The starting design is an antibody Fv, a heavy and a light variable domain, set against a mostly helical face of thioredoxin 1 from the Pseudomonas syringae group. Binding effects and structures throughout come from computation, not from measurement.

Target: MSVIVVNDDEFVKALEKKPPFLLAEFSRPGKNTFGEDDYSTRTGKIMDDLALEYDGKVVILRLPMESCEKTVKAYNVESVPTVIFFKQGERLETVTDFHLKFWFKTRLNEWLAQE

Starting design: VH: QVQLVQSGAEVKKPGASVKVSCKASGYNITKYFMSWVRQAPGQGLEWMGVILSDGLPLYAQKLQGRVTMTTDTSTSTAYMELRSLRSDDTAVYYCARFTLRGLDVWGQGTTVTVSS VL: DIQMTQSPSSLSASVGDRVTITCRASEDVDDYLSWYQQKPGKAPKLLIYAGSRLHTGVPSRFSGSGSGTDFTLTISSLQPEDFATYYCQQFYDGITFGQGTKLEIK

Predicted complex (target, then binder):
């Protein structure tokens, strides 16, 4: 449905359910030096849209860096935005740096088509 | 310094295919998406699709099934092939580098004429 | 699909005039909106990105404003070389162009 904001423990529980496809968005939202939304904030908006568009097909979780220190360490997340794709609870792909919405849609549609 | 140079004009009959090339120089083609845009005579710009550096292309719904976009990284060249040509495919075809600024560098255009 | 509607479709203006062209998106595109200028027989070129930012080498008489669904391109003092067709384009979800605005110099 919507993006679900989780902490370390909630993320582990969500992953243990082995949803067919899950996106983990690691976030630290803010503004750049020009007062514009930074790339983490922009990625969050993209994830919000994708959660609605892929409802019932892809689970999307938001992991605030400050609330998910164990998970950040476990997956060696060094920057935001970072989005990790999981298939059946296992890491499929790690995407760093900002990417546009249609990039994510192309990747998601590719994965969904392989089912 | 960044430059996109397209192949020359093509004249085709209905039912044929055309493949337009777009050679990139001055940047790493694998770091940016390439979009294709066409413009029929006297008409506006029509987006055809975009090829992602490491994924499947995304095509305009109108062209699904008739268009193929590819990249040859060894030659820094993008390709767009349009099949089953019709007279209303007559247009100038552009490649353009796609970034967070939109389409920031354009090729010179390739005129494709489809006539019997 | 996100539709982009430009207004007006064409206009005539005199050198020195202030010209305003609008672009409306059918859905919120945030600031993923660019403006292009195309002269006859030439490829388009980027003028404005992120709704309001001036691309390198574009004269300061060009400006853009807006976010979300309503965007405006302004030419503060029209010059003879500004005769062209102008397009807006969103790229938040797919890529969609406005139908274009033809600007004629009186």
């Amino acid at each position: 449905m919507s993006v679900i904001v989780v902490n370390d423990d909630e993320f582990v529980k969500a992953l243990e359910k082995k949803p067919p496809f899950l996106l983990a968005e690691f976030s630290r939202p803010g503004k750049n030096t020009f007062g514009e939304d930074d790339y983490s904030t922009r990625t969050g908006k993209i994830m919000d849209d994708l959660a609605l568009e892929y409802d019932g097909k892809v689970v999307i979780l938001r992991l605030p860096m400050e609330s998910c220190e164990k998970t950040v360490k476990a997956y060696n997340v060094e920057s935001v935005p970072t989005v990790i794709f999981f298939k059946q609870g296992e890491r499929l792909e790690t995407v760093t740096d900002f990417h546009l919405k249609f990039w994510f849609k192309t990747r998601l549609n590719e994965w969904l088509a392989q089912e | 310094q960044v430059q996109l140079v397209q192949s020359g004009a093509e004249v085709k009959k209905p039912g044929a295919s055309v493949k337009v090339s777009c050679k990139a120089s001055g940047y790493n083609i694998t770091k940016y998406f390439m979009s294709w845009v066409r413009q029929a005579p006297g008409q506006g710009l029509e987006w055809m699709g975009v090829i992602l550096s490491d994924g499947l292309p995304l095509y305009a719904q109108k062209l699904q099934g008739r268009v193929t976009m590819t990249t040859d990284t060894s030659t820094s060249t993008a390709y767009m092939e349009l099949r089953s040509l019709r007279s209303d495919d007559t247009a100038v075809y552009y490649c353009a580098r796609f970034t967070l600024r939109g389409l920031d560098v354009w090729g010179q255009g390739t005129t494709v004429t489809v006539s019997s | 699909d996100i539709q982009m509607t430009q207004s007006p479709s064409s206009l005539s203006a005199s050198v020195g005039d202030r010209v305003t062209i609008t672009c409306r998106a059918s859905e919120d595109v945030d600031d993923y909106l660019s403006w292009y200028q195309q002269k006859p027989g030439k490829a388009p070129k980027l003028l404005i990105y992120a709704g309001s930012r001036l691309h390198t080498g574009v004269p300061s008489r060009f400006s853009g404003s807006g976010s979300g669904t309503d965007f405006t391109l302004t030419i503060s003092s029209l010059q003879p070389e500004d005769f062209a067709t102008y397009y807006c384009q969103q790229f938040y979800d797919g890529i969609t162009f406005g139908q274009g605005t033809k600007l004629e110099i009186k």

Residues are numbered sequentially along each chain, not by an antibody scheme. Heavy Phe33, Val50, Leu52, Leu58 and Phe98 gather around target Phe102, while heavy Leu100 and light Tyr32 cover target Phe98 and Leu100. The light chain adds salt bridges, including Asp31 to target Arg42, Arg53 to target Glu36, and Asp93 to target Lys101 and Lys105.

The first design puts valine in place of light Tyr92 and asparagine in place of light Asp93, both in CDR-L3. Predicted affinity decreases sharply. Tyr92 lies against target Ile46, Asp49 and Lys101 and hydrogen-bonds to Asp49, while Asp93 pairs with the lysines. The variant has no reliable pose, so its contacts are unknown, but valine lacks the reach of tyrosine and asparagine lacks the charge of aspartate.

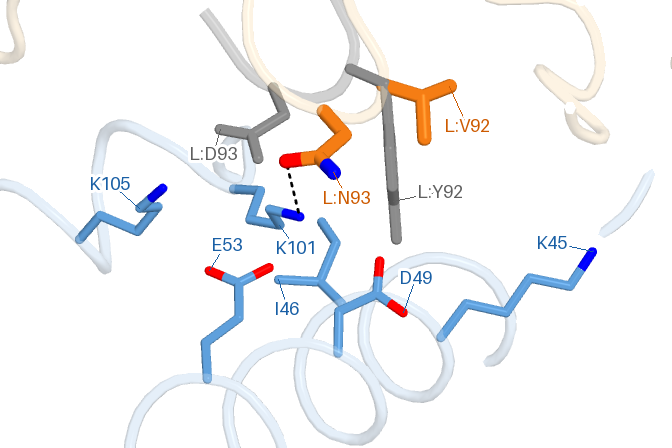
Valine for light Tyr92 and asparagine for light Asp93 near target Ile46, Asp49, Lys101 and Lys105, with old side chains gray, new ones orange and target residues blue. The close-ups each come from a single predicted structure, whose polar contacts are dashed; some don't hold up in repeat predictions, and the text doesn't count them.

Aspartate in place of light Tyr32, with glutamate in place of light Tyr92, is predicted to diminish binding greatly. Asp32 turns a hydrogen bond to target Arg42 into a salt bridge but gives up the ring's cover of target Phe98 and Leu100. Glu92 pairs with target Lys101, yet leaves Ile46 and sits near the like-charged Asp49. Light Asp31 and Asp93 lose their bridges to Arg42 and Lys101, so the new acids seem merely to take over existing partners at the cost of packing.

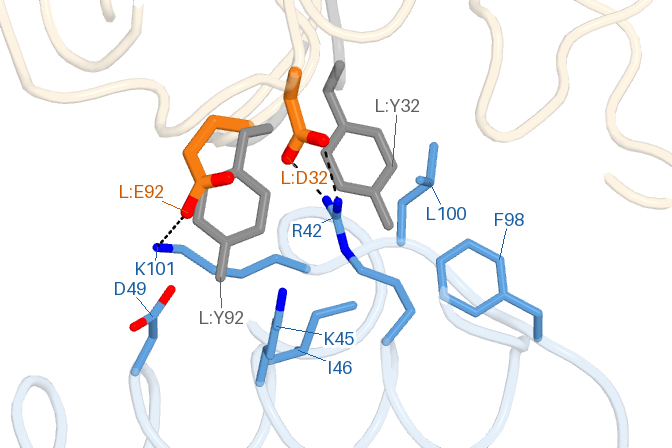
Aspartate for light Tyr32 and glutamate for light Tyr92, with target Arg42, Ile46, Asp49, Phe98, Leu100 and Lys101.

With asparagine in place of light Tyr32, serine in place of light Asp93 and arginine in place of light Gly94, predicted affinity falls steeply. No dependable pose emerges. The mutations remove a packing ring and the acid serving target Lys101 and Lys105, and put a long cation where glycine only grazes target Phe102. Any of these could contribute.

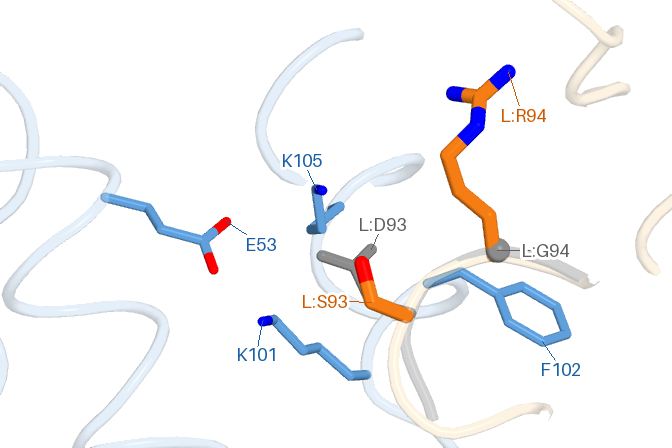
Serine for light Asp93 and arginine for light Gly94, overlaid on the earlier pose beside target Glu53, Lys101, Phe102 and Lys105.

The next design has tyrosine in place of heavy Leu52 and glycine in place of light Asp31, and predicted affinity decreases. Leucine in CDR-H2 fits against target Phe102, Trp103 and Thr106, whereas the larger tyrosine only brushes Trp103. Glycine cannot bridge to target Arg42, and light Tyr32 loses its hydrogen bond to that arginine as well.

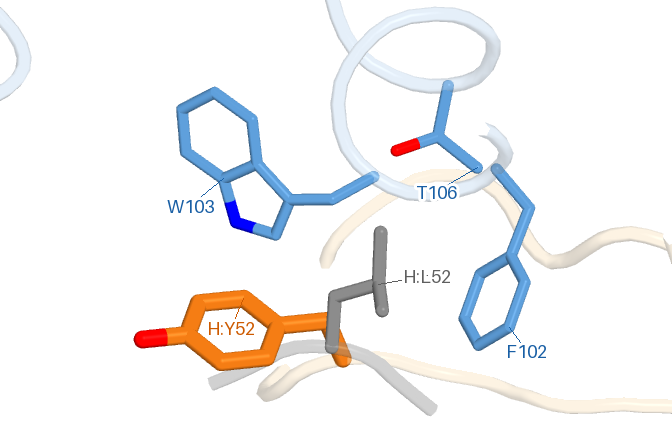
Tyrosine for heavy Leu52, with target Phe102, Trp103 and Thr106.

Methionine in place of heavy Phe33, together with lysine in place of light Arg53, is predicted to boost binding. Methionine, in CDR-H1, rests on target Phe102 as the ring does, and lysine keeps the salt bridge to target Glu36. A flexible side chain may fit Phe102 more comfortably, but the unchanged contacts do not explain the gain. This becomes the working design.

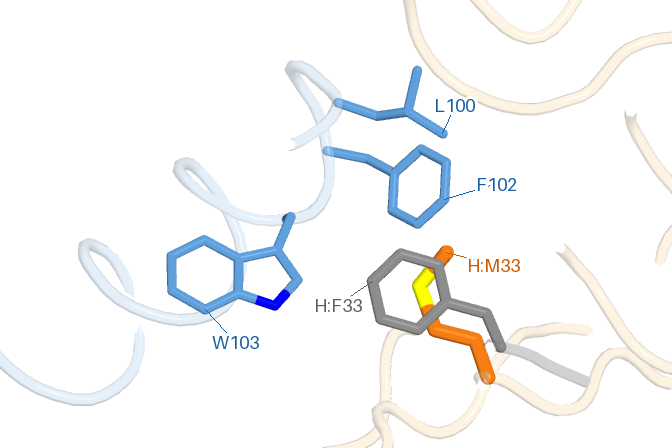
Methionine for heavy Phe33, with target Leu100, Phe102 and Trp103.

Lysine in place of both heavy Pro57 and heavy Arg101 leaves predicted affinity essentially unchanged. Position 57 only skims target Thr106 with either side chain, and position 101 has no lasting contact, so there is little to gain or lose. Neither mutation is kept.

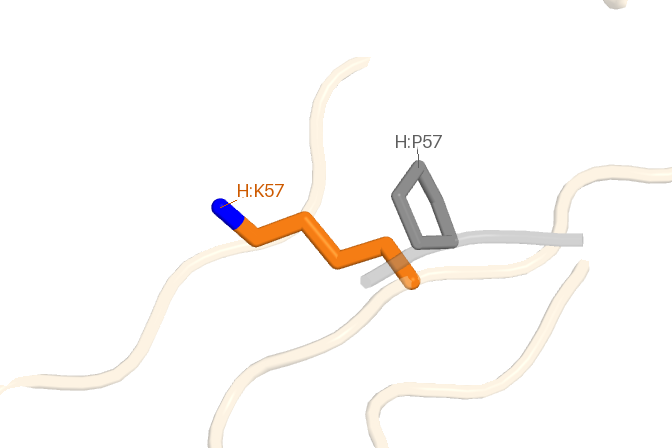
Lysine for heavy Pro57, with no target residue near enough to be drawn.

Phenylalanine in place of heavy Leu56 and glutamate in place of light Asp31 bring a large decrease in predicted affinity. In the working design Leu56 leans on target Arg107, and the ring lies on Thr106 and Glu110 instead. Glu31 still bridges to target Arg42. Both side chains are bigger and may strain the fit, though these modest contact changes hardly account for so great a loss.

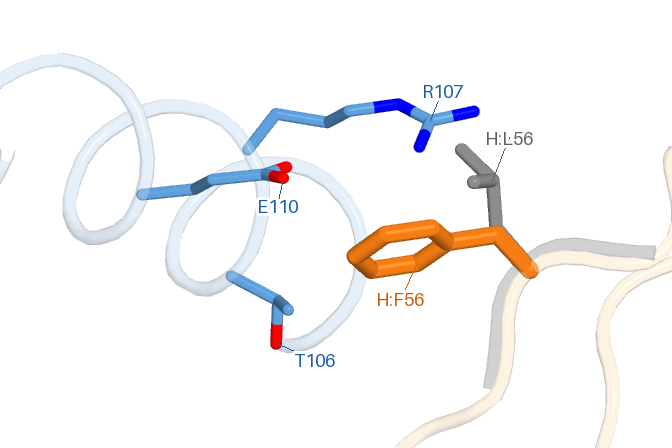
Phenylalanine for heavy Leu56 beside target Thr106, Arg107 and Glu110, with the old binder overlaid on the new pose.

Glutamate in place of light Asp31, now paired with asparagine in place of light Tyr32, is predicted to diminish binding. Here Glu31 leaves target Arg42 and lies near the like-charged Glu36, while light Asp30 picks up the arginine. Asn32 preserves the hydrogen bond to Arg42 but not the packing on target Phe98 and Leu100, which suggests that tyrosine offers more than its hydroxyl.

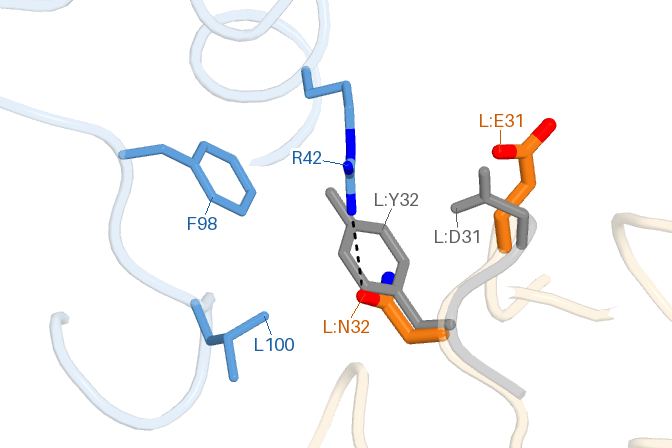
Glutamate for light Asp31 and asparagine for light Tyr32, with target Arg42, Phe98 and Leu100.

When threonine goes in place of heavy Asn28 and glutamine in place of heavy Phe98, predicted affinity increases. Position 28 makes no sustained contact either way. In CDR-H3, glutamine gives up the ring's packing on target Leu100 and Phe102, and just brushes the latter. Light Asp30 loses a bridge to target Lys45, but light Tyr92 gains a backbone-to-backbone hydrogen bond with Phe102. Perhaps removing bulk lets CDR-L3 settle closer. Both mutations join the working design.

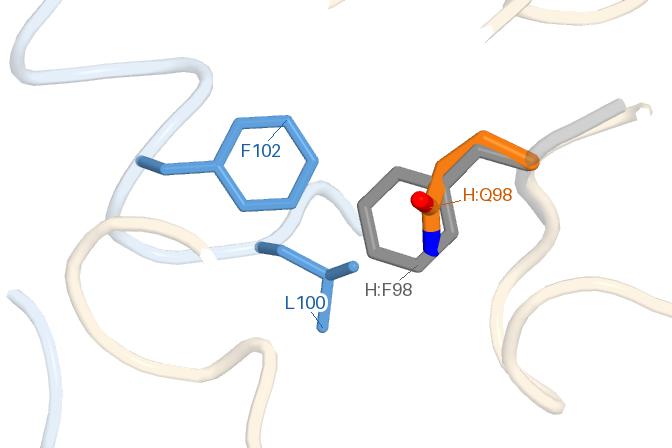
Glutamine for heavy Phe98, with target Leu100 and Phe102.

Tyrosine in place of heavy Leu100, with valine in place of light Tyr32, is predicted to diminish binding. The new tyrosine hydrogen-bonds to target His99 and packs on His99, Leu100 and Phe102. Valine retains target Leu100 but loses the hydrogen bond to Arg42, and neither position now covers target Phe98. Light Lys53 also lets go of target Glu36. The new contacts, here and elsewhere, apparently do not repay these losses.

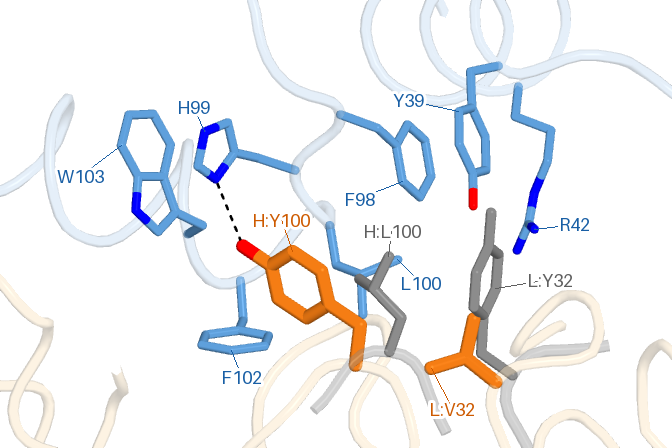
Tyrosine for heavy Leu100 and valine for light Tyr32, with target Arg42, Phe98, His99, Leu100 and Phe102.

Predicted affinity decreases with isoleucine in place of heavy Leu56 and valine in place of heavy Gln98. Isoleucine keeps target Glu110 but trades Arg107 for Thr106, and valine makes only glancing contact with target Leu100 and Phe102. Heavy Leu58 comes off Phe102, and light Tyr92 loses both target Ile46 and its backbone bond to Phe102. Side chains that branch close to the backbone may shift how the loops sit.

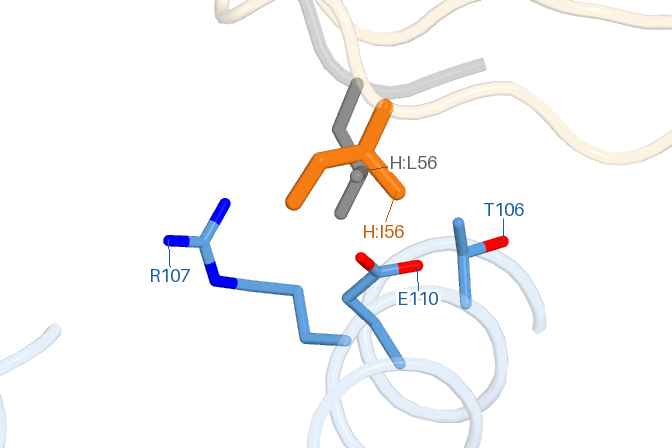
Isoleucine for heavy Leu56, with target Thr106, Arg107 and Glu110.

Glutamate in place of heavy Ser53, lysine in place of heavy Arg101 and leucine in place of light Tyr92 are together predicted to boost binding. Serine has no stable contact, but the longer glutamate hydrogen-bonds to target Trp103, whose ring NH is a natural donor. Leu92 gives up the hydrogen bond to target Asp49, keeps the packing on Ile46 and Lys101, and now makes backbone bonds to Lys101 as well as Phe102. Heavy Lys101 stays clear of the target. All three enter the working design.

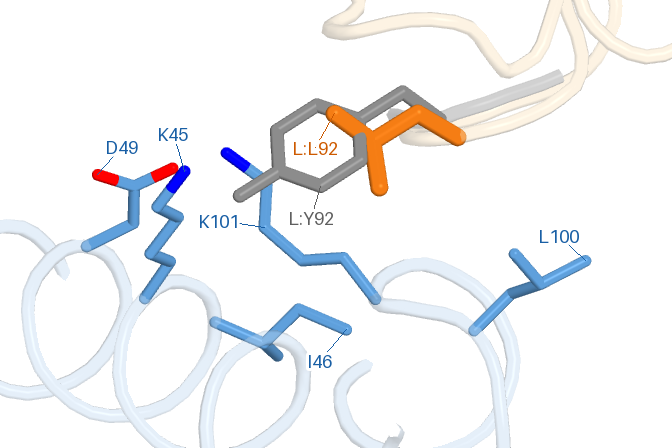
Leucine for light Tyr92, with target Lys45, Ile46, Asp49, Leu100 and Lys101.

With serine back in place of heavy Glu53 and tyrosine back in place of light Leu92, predicted affinity decreases. The bond to target Asp49 returns, but the bond to target Trp103 and the backbone bond to target Lys101 vanish. Since heavy Lys101 remains, the preceding gain probably comes from Glu53, Leu92 or both.

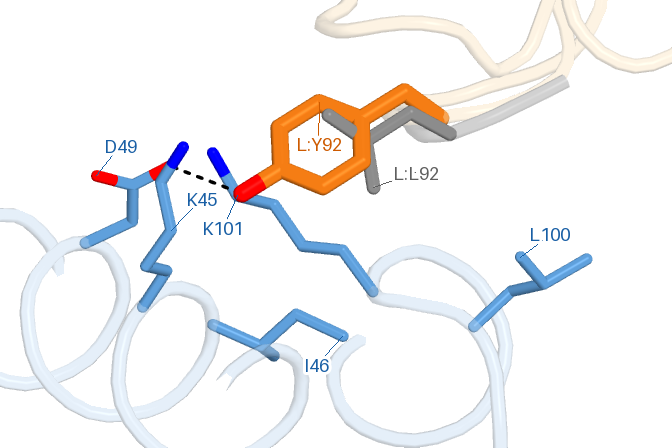
Tyrosine for light Leu92, with target Lys45, Ile46, Asp49, Leu100 and Lys101.

Tyrosine in place of heavy Leu52, alanine in place of heavy Leu100 and asparagine in place of light Asp93 are predicted to diminish binding severely. The pose is too uncertain to read. The replaced residues serve separate patches of the target: Trp103 and Thr106, Phe98 and Leu100, and Lys101 and Lys105. Disturbing them all at once plausibly leaves too little to hold the Fv in position.

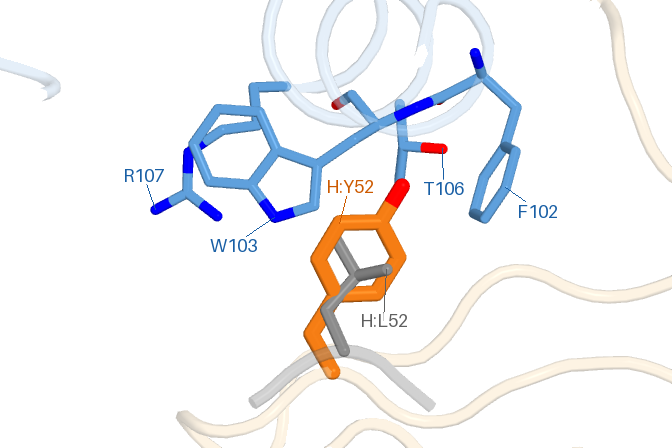
Tyrosine for heavy Leu52, overlaid on the earlier pose beside target Phe102, Trp103, Thr106 and Arg107.

Given histidine in place of heavy Leu52 and methionine in place of light Ile95, predicted affinity decreases. Histidine keeps target Trp103 and Thr106 and adds Phe102, on which methionine packs just as isoleucine does. Neighbouring heavy Glu53, however, loses its hydrogen bond to Trp103, which may outweigh the added packing.

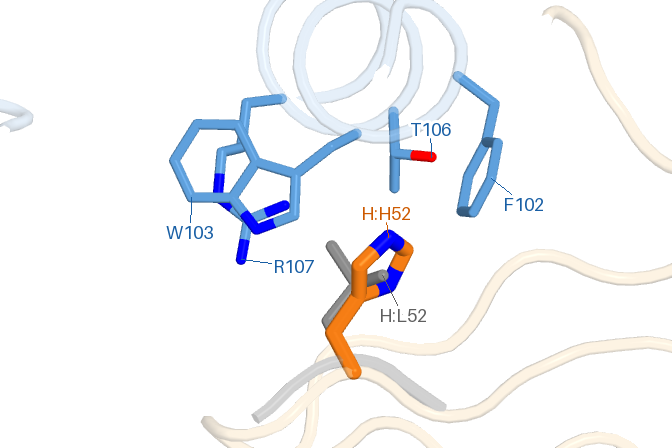
Histidine for heavy Leu52, with target Phe102, Trp103, Thr106 and Arg107.

The best design overall therefore carries heavy Thr28, Met33, Glu53, Gln98 and Lys101 with light Lys53 and Leu92. Its modelled interface is confident, and its predicted affinity is far above that of the start.

Final design: VH: QVQLVQSGAEVKKPGASVKVSCKASGYTITKYMMSWVRQAPGQGLEWMGVILEDGLPLYAQKLQGRVTMTTDTSTSTAYMELRSLRSDDTAVYYCARQTLKGLDVWGQGTTVTVSS VL: DIQMTQSPSSLSASVGDRVTITCRASEDVDDYLSWYQQKPGKAPKLLIYAGSKLHTGVPSRFSGSGSGTDFTLTISSLQPEDFATYYCQQFLDGITFGQGTKLEIK

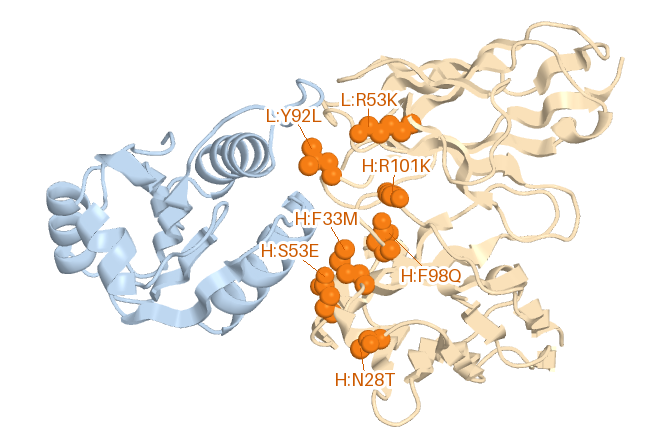
The whole final complex, with the target pale blue, the binder pale orange and side chains that differ from the start as orange spheres.

For this target, the predictions favor a largely aliphatic surround for Phe102, supplied by heavy Met33, Val50 and Leu58 and light Ile95, with glutamine at heavy 98. Along the target helix from Trp103 to Glu110, they favor leucines at heavy 52 and 56, a hydrogen-bond acceptor at heavy 53, and heavy Asp54 paired with target Arg107. Target Phe98 and Leu100 call for hydrophobic cover from heavy Leu100 and light Tyr32, aided by light Phe91 on Leu100. Light 92 suits a leucine that packs on target Ile46 while its backbone bonds to Lys101 and Phe102.

Around this core, the favored charges are aspartate at light 31 for target Arg42, lysine at light 53 for target Glu36, and aspartate at light 93 for target Lys101 and Lys105, despite target Glu53 nearby. The predictions argue against rings at heavy 52 or 56, shrinking light Tyr32, neutralizing light Asp93, and trading packing for extra acids. Because every mutation comes paired with others, these preferences are inferred from combinations, not established one residue at a time.